Student: The target is the Activator of Hsp90 ATPase homologue 1/2-like C-terminal domain-containing protein from Streptomycetaceae.

Target sequence: MDTVTLERRIAARPETVFGFLDDREKWLSWMGADGSFSFEPGGSYRTRVTGQSVASGRFITVDPHRRVVFSWGWESGPLLVPPGSSTIEITLAPTPEGTLLRLIHSGLPSTEACEAHAESWQHYVDRLATRAEGGDPGPDPWLRDGPENGRDPSAG

Starting minibinder: SRVVERLRARGYTVEQKTKPFRSPKGPTSVTIFNVITPNGKKTRVVKDNDDDDTDEYLREVLRLR

Folding the sequences together gives this model.
């Protein structure tokens, strides 16, 4: 098993960025069409990330302005990543220019799942950064039709 | 990449794959670095190629000096 890791510098304070990780409306502004979220340790969440694919899991850590850890999986799909079977950690570190976001997705069961999620997280983290900076990333093409080509809707 | 060369000299395996990618700023690419440590730990590091400083990014993500 291996991890997917990425970082993104965001021109917004950690408190602003975290607001997109602990509020349903703000979360859905960068990822997903609909969903329910209990933003607390042990709280469940379920969200329709693309037009057809639903992800769900539980929050493990919610440390305001600093860190969120939650389990992740897809309720259906070809990659066989069941709900709760993998883990996402997002950390926010203050920088002089704003925030350094680091995302680590671990516990994925295959090379195919890792590659699909690597590409998908780049997509969503770019959208999060744009939103947190006060911008509009535009319509998410994955919401209407799902990812195209080799981008698996179950990857997030 | 000087960081990739240093990693390989230290016994890391580093392979990379670049794919087309659509960002909010338009068409670009993403590179996935498949990094295997000398003790066999696997890390996939993702970089959007809109940013041109690959060495600095890898140094930071992999926590290198």
């Amino acid at each position: 098993m291996d991890t997917v890791t990425l970082e993104r510098r965001i021109a917004a304070r950690p408190e602003t960025v975290f607001g997109f990780l602990d509020d349903r409306e703000k979360w859905l502004s960068w990822m997903g069409a609909d969903g329910s979220f209990s933003f607390e340790p042990g709280g469940s969440y379920r969200t329709r990330v693309t037009g057809q694919s639903v992800a769900s899991g539980r929050f493990i850590t919610v440390d305001p302005h600093r860190r969120v850890v939650f389990s992740w999986g897809w309720e259906s799909g070809p990659l066989l990543v069941p709900p709760g079977s993998s883990t996402i950690e997002i950390t926010l570190a203050p920088t002089p220019e704003g925030t350094l976001l680091r995302l680590i997705h671990s516990g994925l069961p295959s090379t195919e799942a890792c590659e699909a999620h690597a590409e998908s997280w780049q997509h969503y983290v770019d959208r999060l950064a744009t939103r947190a900076e006060g911008g509009d990333p535009g319509p998410d093409p994955w919401l209407r039709d799902g990812p195209e080509n080799g981008r698996d809707p179950s990857a997030g | 990449s000087r960081v990739v060369e240093r990693l390989r000299a230290r016994g890391y395996t580093v392979e990379q794959k670049t794919k087309p990618f659509r960002s909010p700023k338009g068409p670009t690419s993403v590179t996935i670095f498949n990094v295997i440590t000398p003790n066999g730990k696997k890390t996939r590091v993702v970089k959007d190629n809109d940013d041109d400083d690959t060495d600095e990014y890898l140094r930071e993500v992999l926590r290198l000096r």

Tutor: Every structure and binding outcome here is a computed prediction, not a measurement.

Student: In the binder's second helix, V61 rests against target T5 and E7, and its backbone hydrogen-bonds to target R102. Is the V61N variant better, worse or a tie?

Tutor: Worse, by prediction, so the starting design remains the incumbent. No reliable bound arrangement emerges. Polar asparagine may be a poor substitute for valine's compact, nonpolar surface.

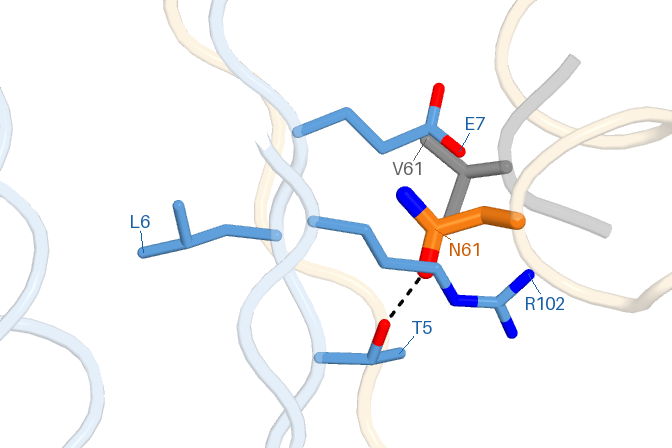
V61N beside target T5, L6, E7 and R102, with the old side chain gray, the new one orange and target residues blue. Only one of the repeated predictions is pictured each time, with dashes for its possible hydrogen bonds; some don't hold up in repeat predictions, and the text doesn't count them.

Student: Binder E60, in the same helix, touches target L100 and lies near the similarly negative E7. How would binding shift with E60K?

Tutor: It would likely weaken, and the binder's placement becomes uncertain. Reversing the charge is apparently not enough, though no dependable contacts show why.

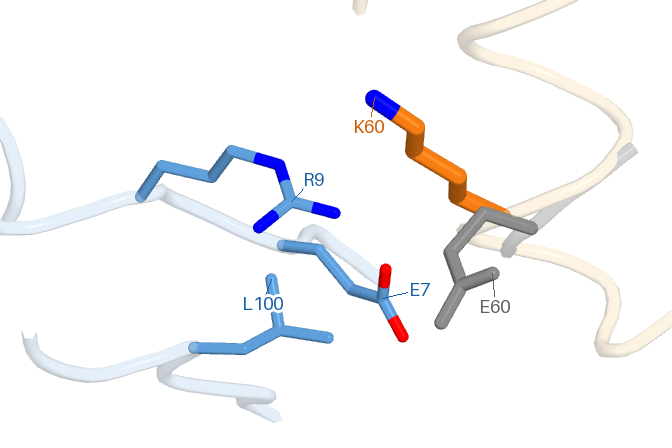
E60K beside target E7, R9 and L100.

Student: R22, in the binder's first strand, has no lasting target contact. Does the R22A variant hold on as well?

Tutor: Yes, about as well in the prediction. Alanine grazes target H123 and R151, and binder E60 gains a salt bridge to target R9. The arginine seems dispensable, but a tie leaves the incumbent in place.

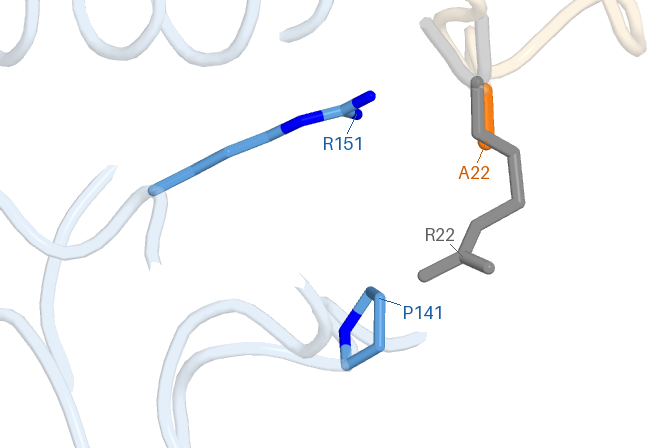
R22A with target P141 and R151.

Student: Binder K42, in the third strand, touches target D2 and pairs backbones with T3. Binder Y57, in the second helix, lies against target E7 and hydrogen-bonds to its backbone. Would ordering K42R+Y57R give me a better binder?

Tutor: No, a worse one is expected, with no trustworthy docking. Losing the tyrosine's contacts could matter, but this variant cannot separate the changes.

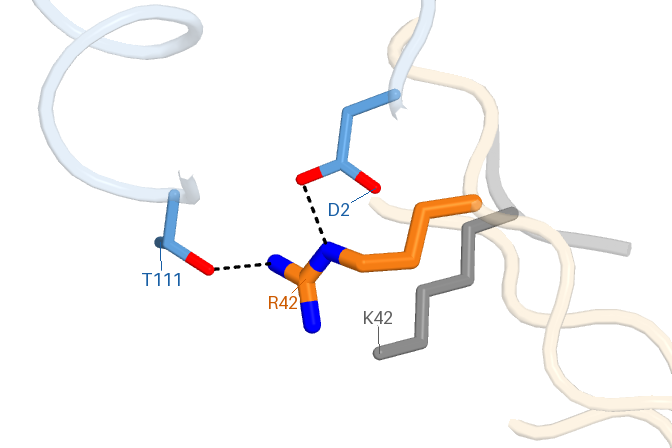
K42R beside target D2 and T111.

Student: Back at binder E60, next to target E7 and L100, does E60R improve on the incumbent?

Tutor: Yes, predicted binding improves, and E60R is carried forward. Arginine touches both residues and forms a salt bridge with E7, despite the target's positive R9 nearby. Binder D52 and E56 now pair with R9, while binder K17 loses its bridge to target E115. Since lysine fares worse, arginine's reach and flat, hydrogen-bonding tip probably matter beyond charge.

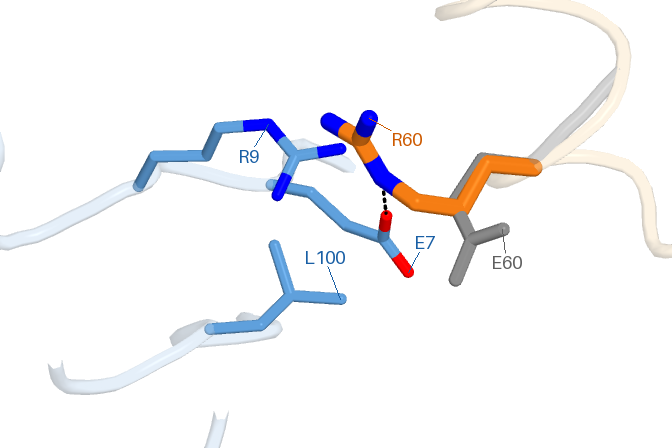
E60R beside target E7, R9 and L100.

Student: In the binder's third strand, R44 pairs backbones with target T3 and T5, touches V4 and C114, and salt-bridges D2. Is R44V better, worse or a tie?

Tutor: Far better, as modelled, and it joins the incumbent. Valine gives up the salt bridge but keeps the backbone bonds and packing. Binder N34 and D48 gain hydrogen bonds to target E115 and Q122, respectively. A short, strand-favoring side chain plausibly suits this nonpolar patch better than a long, charged one.

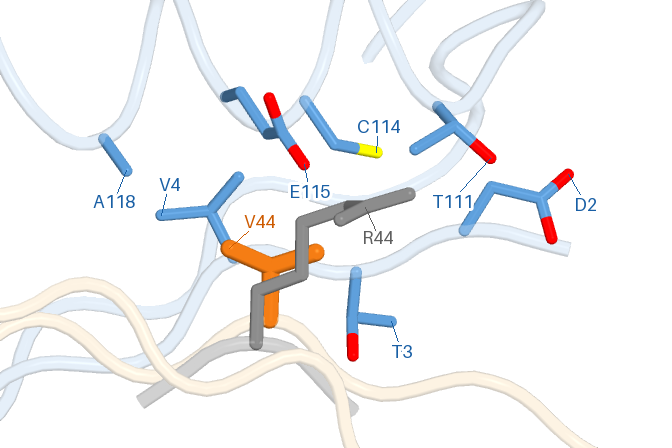
R44V among target D2, T3, V4, T111, C114, E115 and A118.

Student: Binder K42 now only skims target M1, D2, T3 and T111, while V44 pairs with the target strand and touches its V4 and C114. How would binding shift with K42R+V44A?

Tutor: It would probably not shift, so neither change stays. R42 hydrogen-bonds to target D2, T3 and T111 and reaches C114. A44 keeps the backbone pairing but loses C114. Gains and losses may cancel.

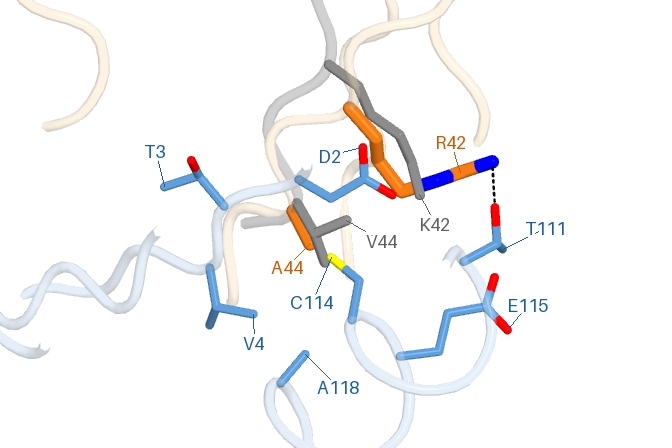
K42R+V44A among target D2, T3, V4, T111 and C114.

Student: Binder V61 still sits against target T5 and E7. Does the V61F variant hold on as well as before?

Tutor: No, it is predicted to hold on far less well, with no convincing bound structure. The ring may be too bulky. Together with V61N, this suggests the site needs something both small and nonpolar.

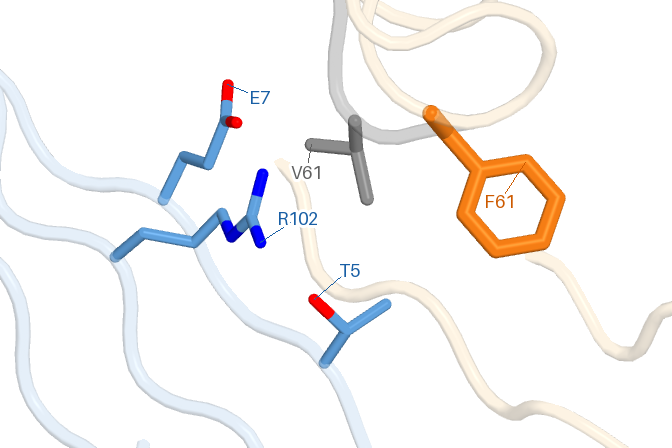
V61F beside target T5, E7 and R102.

Student: D48, in the binder's third strand, touches and hydrogen-bonds to target Q122, near the negative D126. Would ordering D48R give me a better binder?

Tutor: No, an equivalent one is expected, so D48 stays. Arginine makes a salt bridge with target D126, but leaves Q122 and approaches the target's positive R8, perhaps trading one repulsion for another.

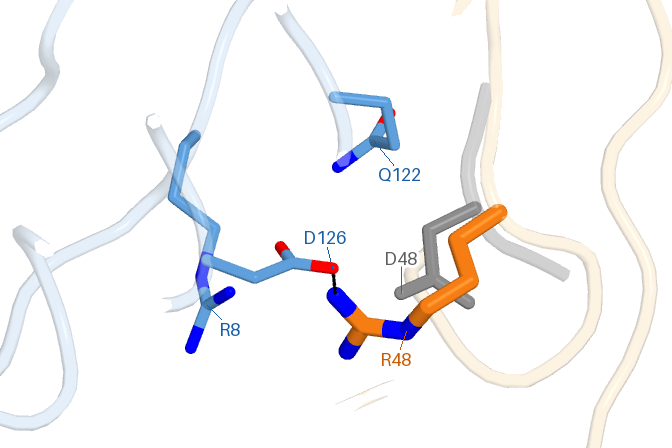
D48R beside target R8, Q122 and D126.

Student: Q16, in the binder's first strand, makes no consistent contact with the target. Does Q16E improve on the incumbent?

Tutor: No, computed binding is on a par. Glutamate does not engage the target either, which probably explains the tie.

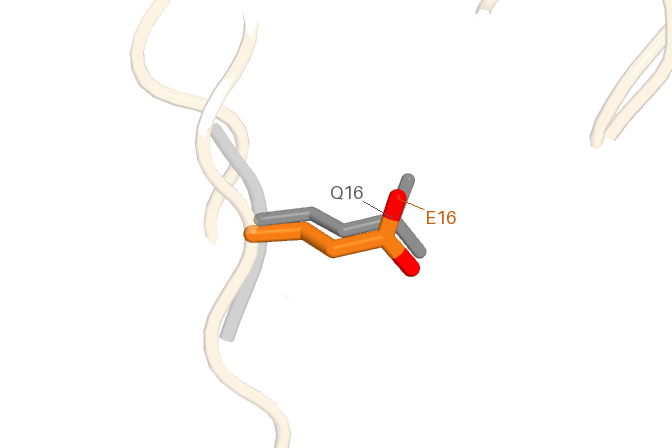
Q16E, with no target residue close enough to draw.

Student: Binder V44 has its backbone bonds to target T3 and T5 and its side chain against V4 and C114. How would you tag V44F: better, worse or tie?

Tutor: Far worse, by prediction. The binder shifts, and phenylalanine touches target T5 without those backbone bonds. Binder V46 also loses its backbone bond to T5. The large ring likely pries the paired strands apart.

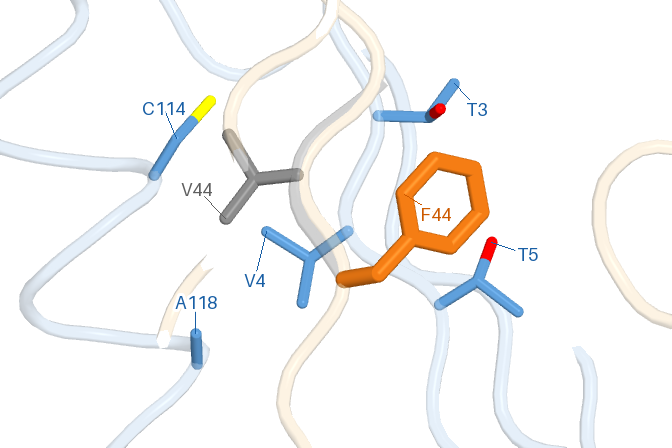
V44F among target T3, V4, T5, C114 and A118.

Student: Binder D48 contacts target Q122 near D126, and binder D51, in a loop, just brushes target E7. How would binding shift with D48R+D51L?

Tutor: It would probably strengthen, and both changes enter the incumbent. R48 salt-bridges target D126, and L51 lies against target R8, whose long carbon stem can accept nonpolar packing. Because D48R alone ties, leucine seems to make the difference, though it may need R48 alongside it.

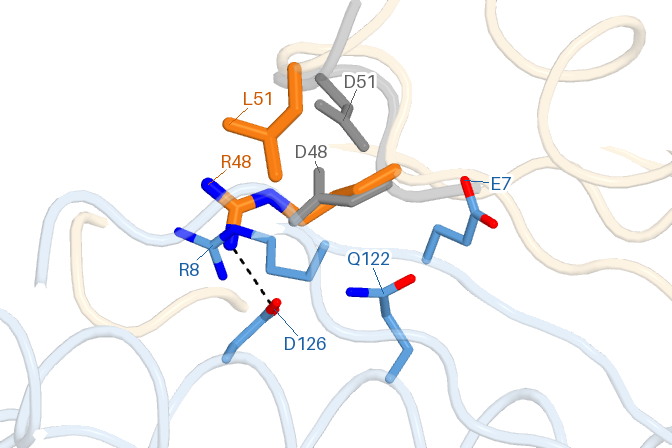
D48R+D51L beside target E7, R8, Q122 and D126.

Student: Binder R22 now makes faint contact with target S154. Does the R22Q variant hold on as well?

Tutor: Yes, about as well, as modelled, and the incumbent stands. Glutamine finds no regular partner. As with alanine, this position appears to contribute little.

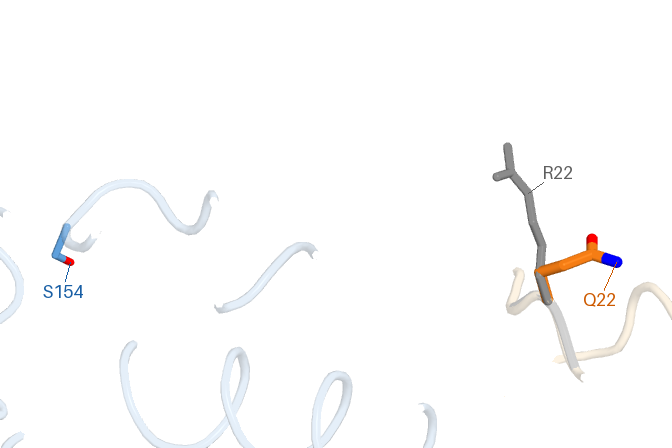
R22Q with target S154.

Student: Binder Y57 still leans on target E7 and bonds to its backbone. Would ordering Y57M give me a better binder?

Tutor: No, a far worse one is predicted. Methionine makes no stable target contact. Binder T43 also loses its hydrogen bond to target T3, and binder R60 comes off target L100. Tyrosine's ring and hydroxyl probably anchor this helix in a way that flexible methionine cannot.

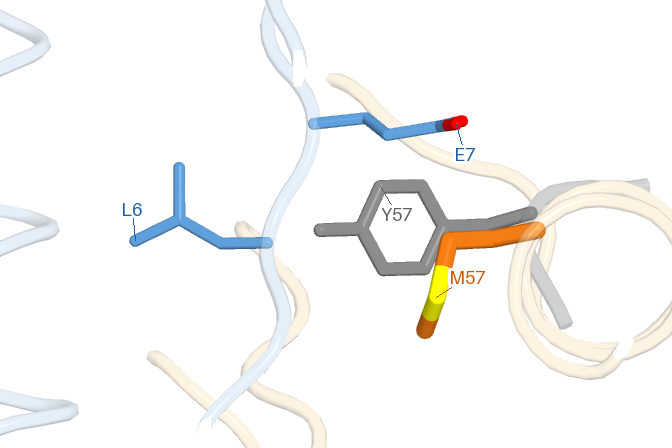
Y57M beside target L6 and E7.

Student: In the binder's third strand, K47 grazes target Q122 and R48 salt-bridges target D126. Does K47Y+R48Y improve on the incumbent?

Tutor: No, computed binding declines sharply. Y47 has no firm partner, while Y48 touches target R8 and Q122 and bonds to the latter's backbone. The D126 bridge disappears, as do contacts from binder K17, F21 and P24 to target E115, H123 and D126, respectively. The added bulk may unsettle the fit along the target helix, but neither change can be blamed alone.

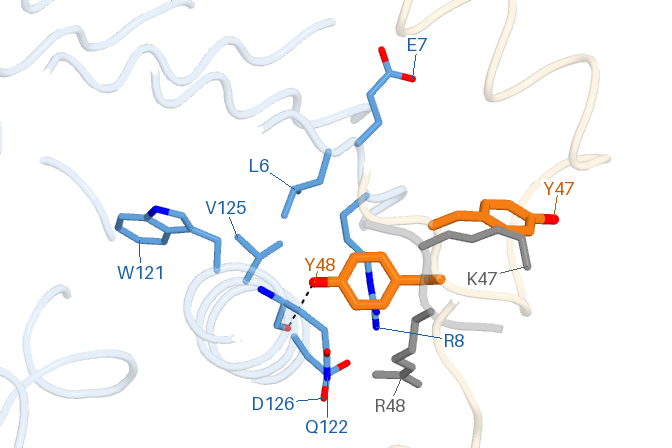
K47Y+R48Y among target L6, E7, R8, W121, Q122, V125 and D126.

Student: Binder P24, in a loop, touches target D126 and P137, and binder T43, in the third strand, hydrogen-bonds to target T3. Is P24V+T43A better, worse or a tie?

Tutor: A predicted tie, so neither is kept. V24 retains proline's contacts, adds target R127 and bonds to D126 through its backbone. A43 loses the hydrogen bond, possibly offsetting those gains.

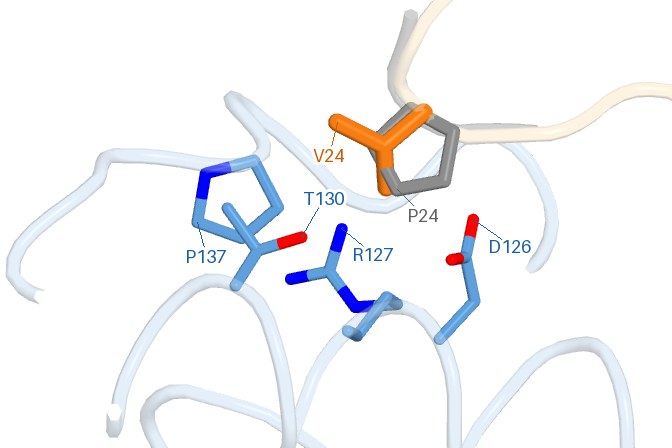
P24V beside target D126, R127, T130 and P137.

Student: Which variant is best overall?

Tutor: The one carrying R44V+D48R+D51L+E60R. Its predicted binding is far better than the start's, and its interface is confidently modelled.

Final sequence: SRVVERLRARGYTVEQKTKPFRSPKGPTSVTIFNVITPNGKKTVVVKRNDLDDTDEYLRRVLRLR

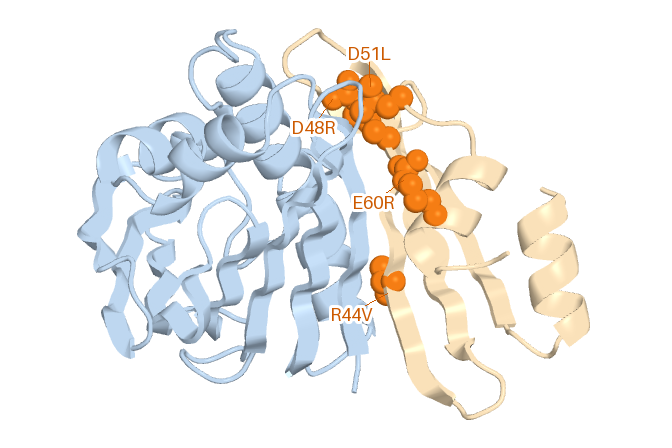
The final complex, with the target pale blue, the binder pale orange and side chains that differ from the start as orange spheres.

Student: What does this target want from a binder?

Tutor: The predictions favor a binder strand whose positions 42, 44 and 46 pair backbones with target T3 and T5, with a small nonpolar residue such as valine at 44. On the binder's second helix, they favor tyrosine at 57, arginine at 60 and valine at 61, all gathered around target E7. Leucine at binder 51, against target R8, is favored alongside arginine at 48 facing target D126. Binder K17, K19 and F21 meet the target helix at E115, E119, Q122 and H123, though no variant tests them.

The predictions argue against aromatic bulk at binder 44 or 61, asparagine at 61, lysine at 60, replacing Y57, and tyrosines at 47 and 48 together. Binder positions 16 and 22 seem to matter little. Complementary charge appears to help only when the side chain's shape also fits.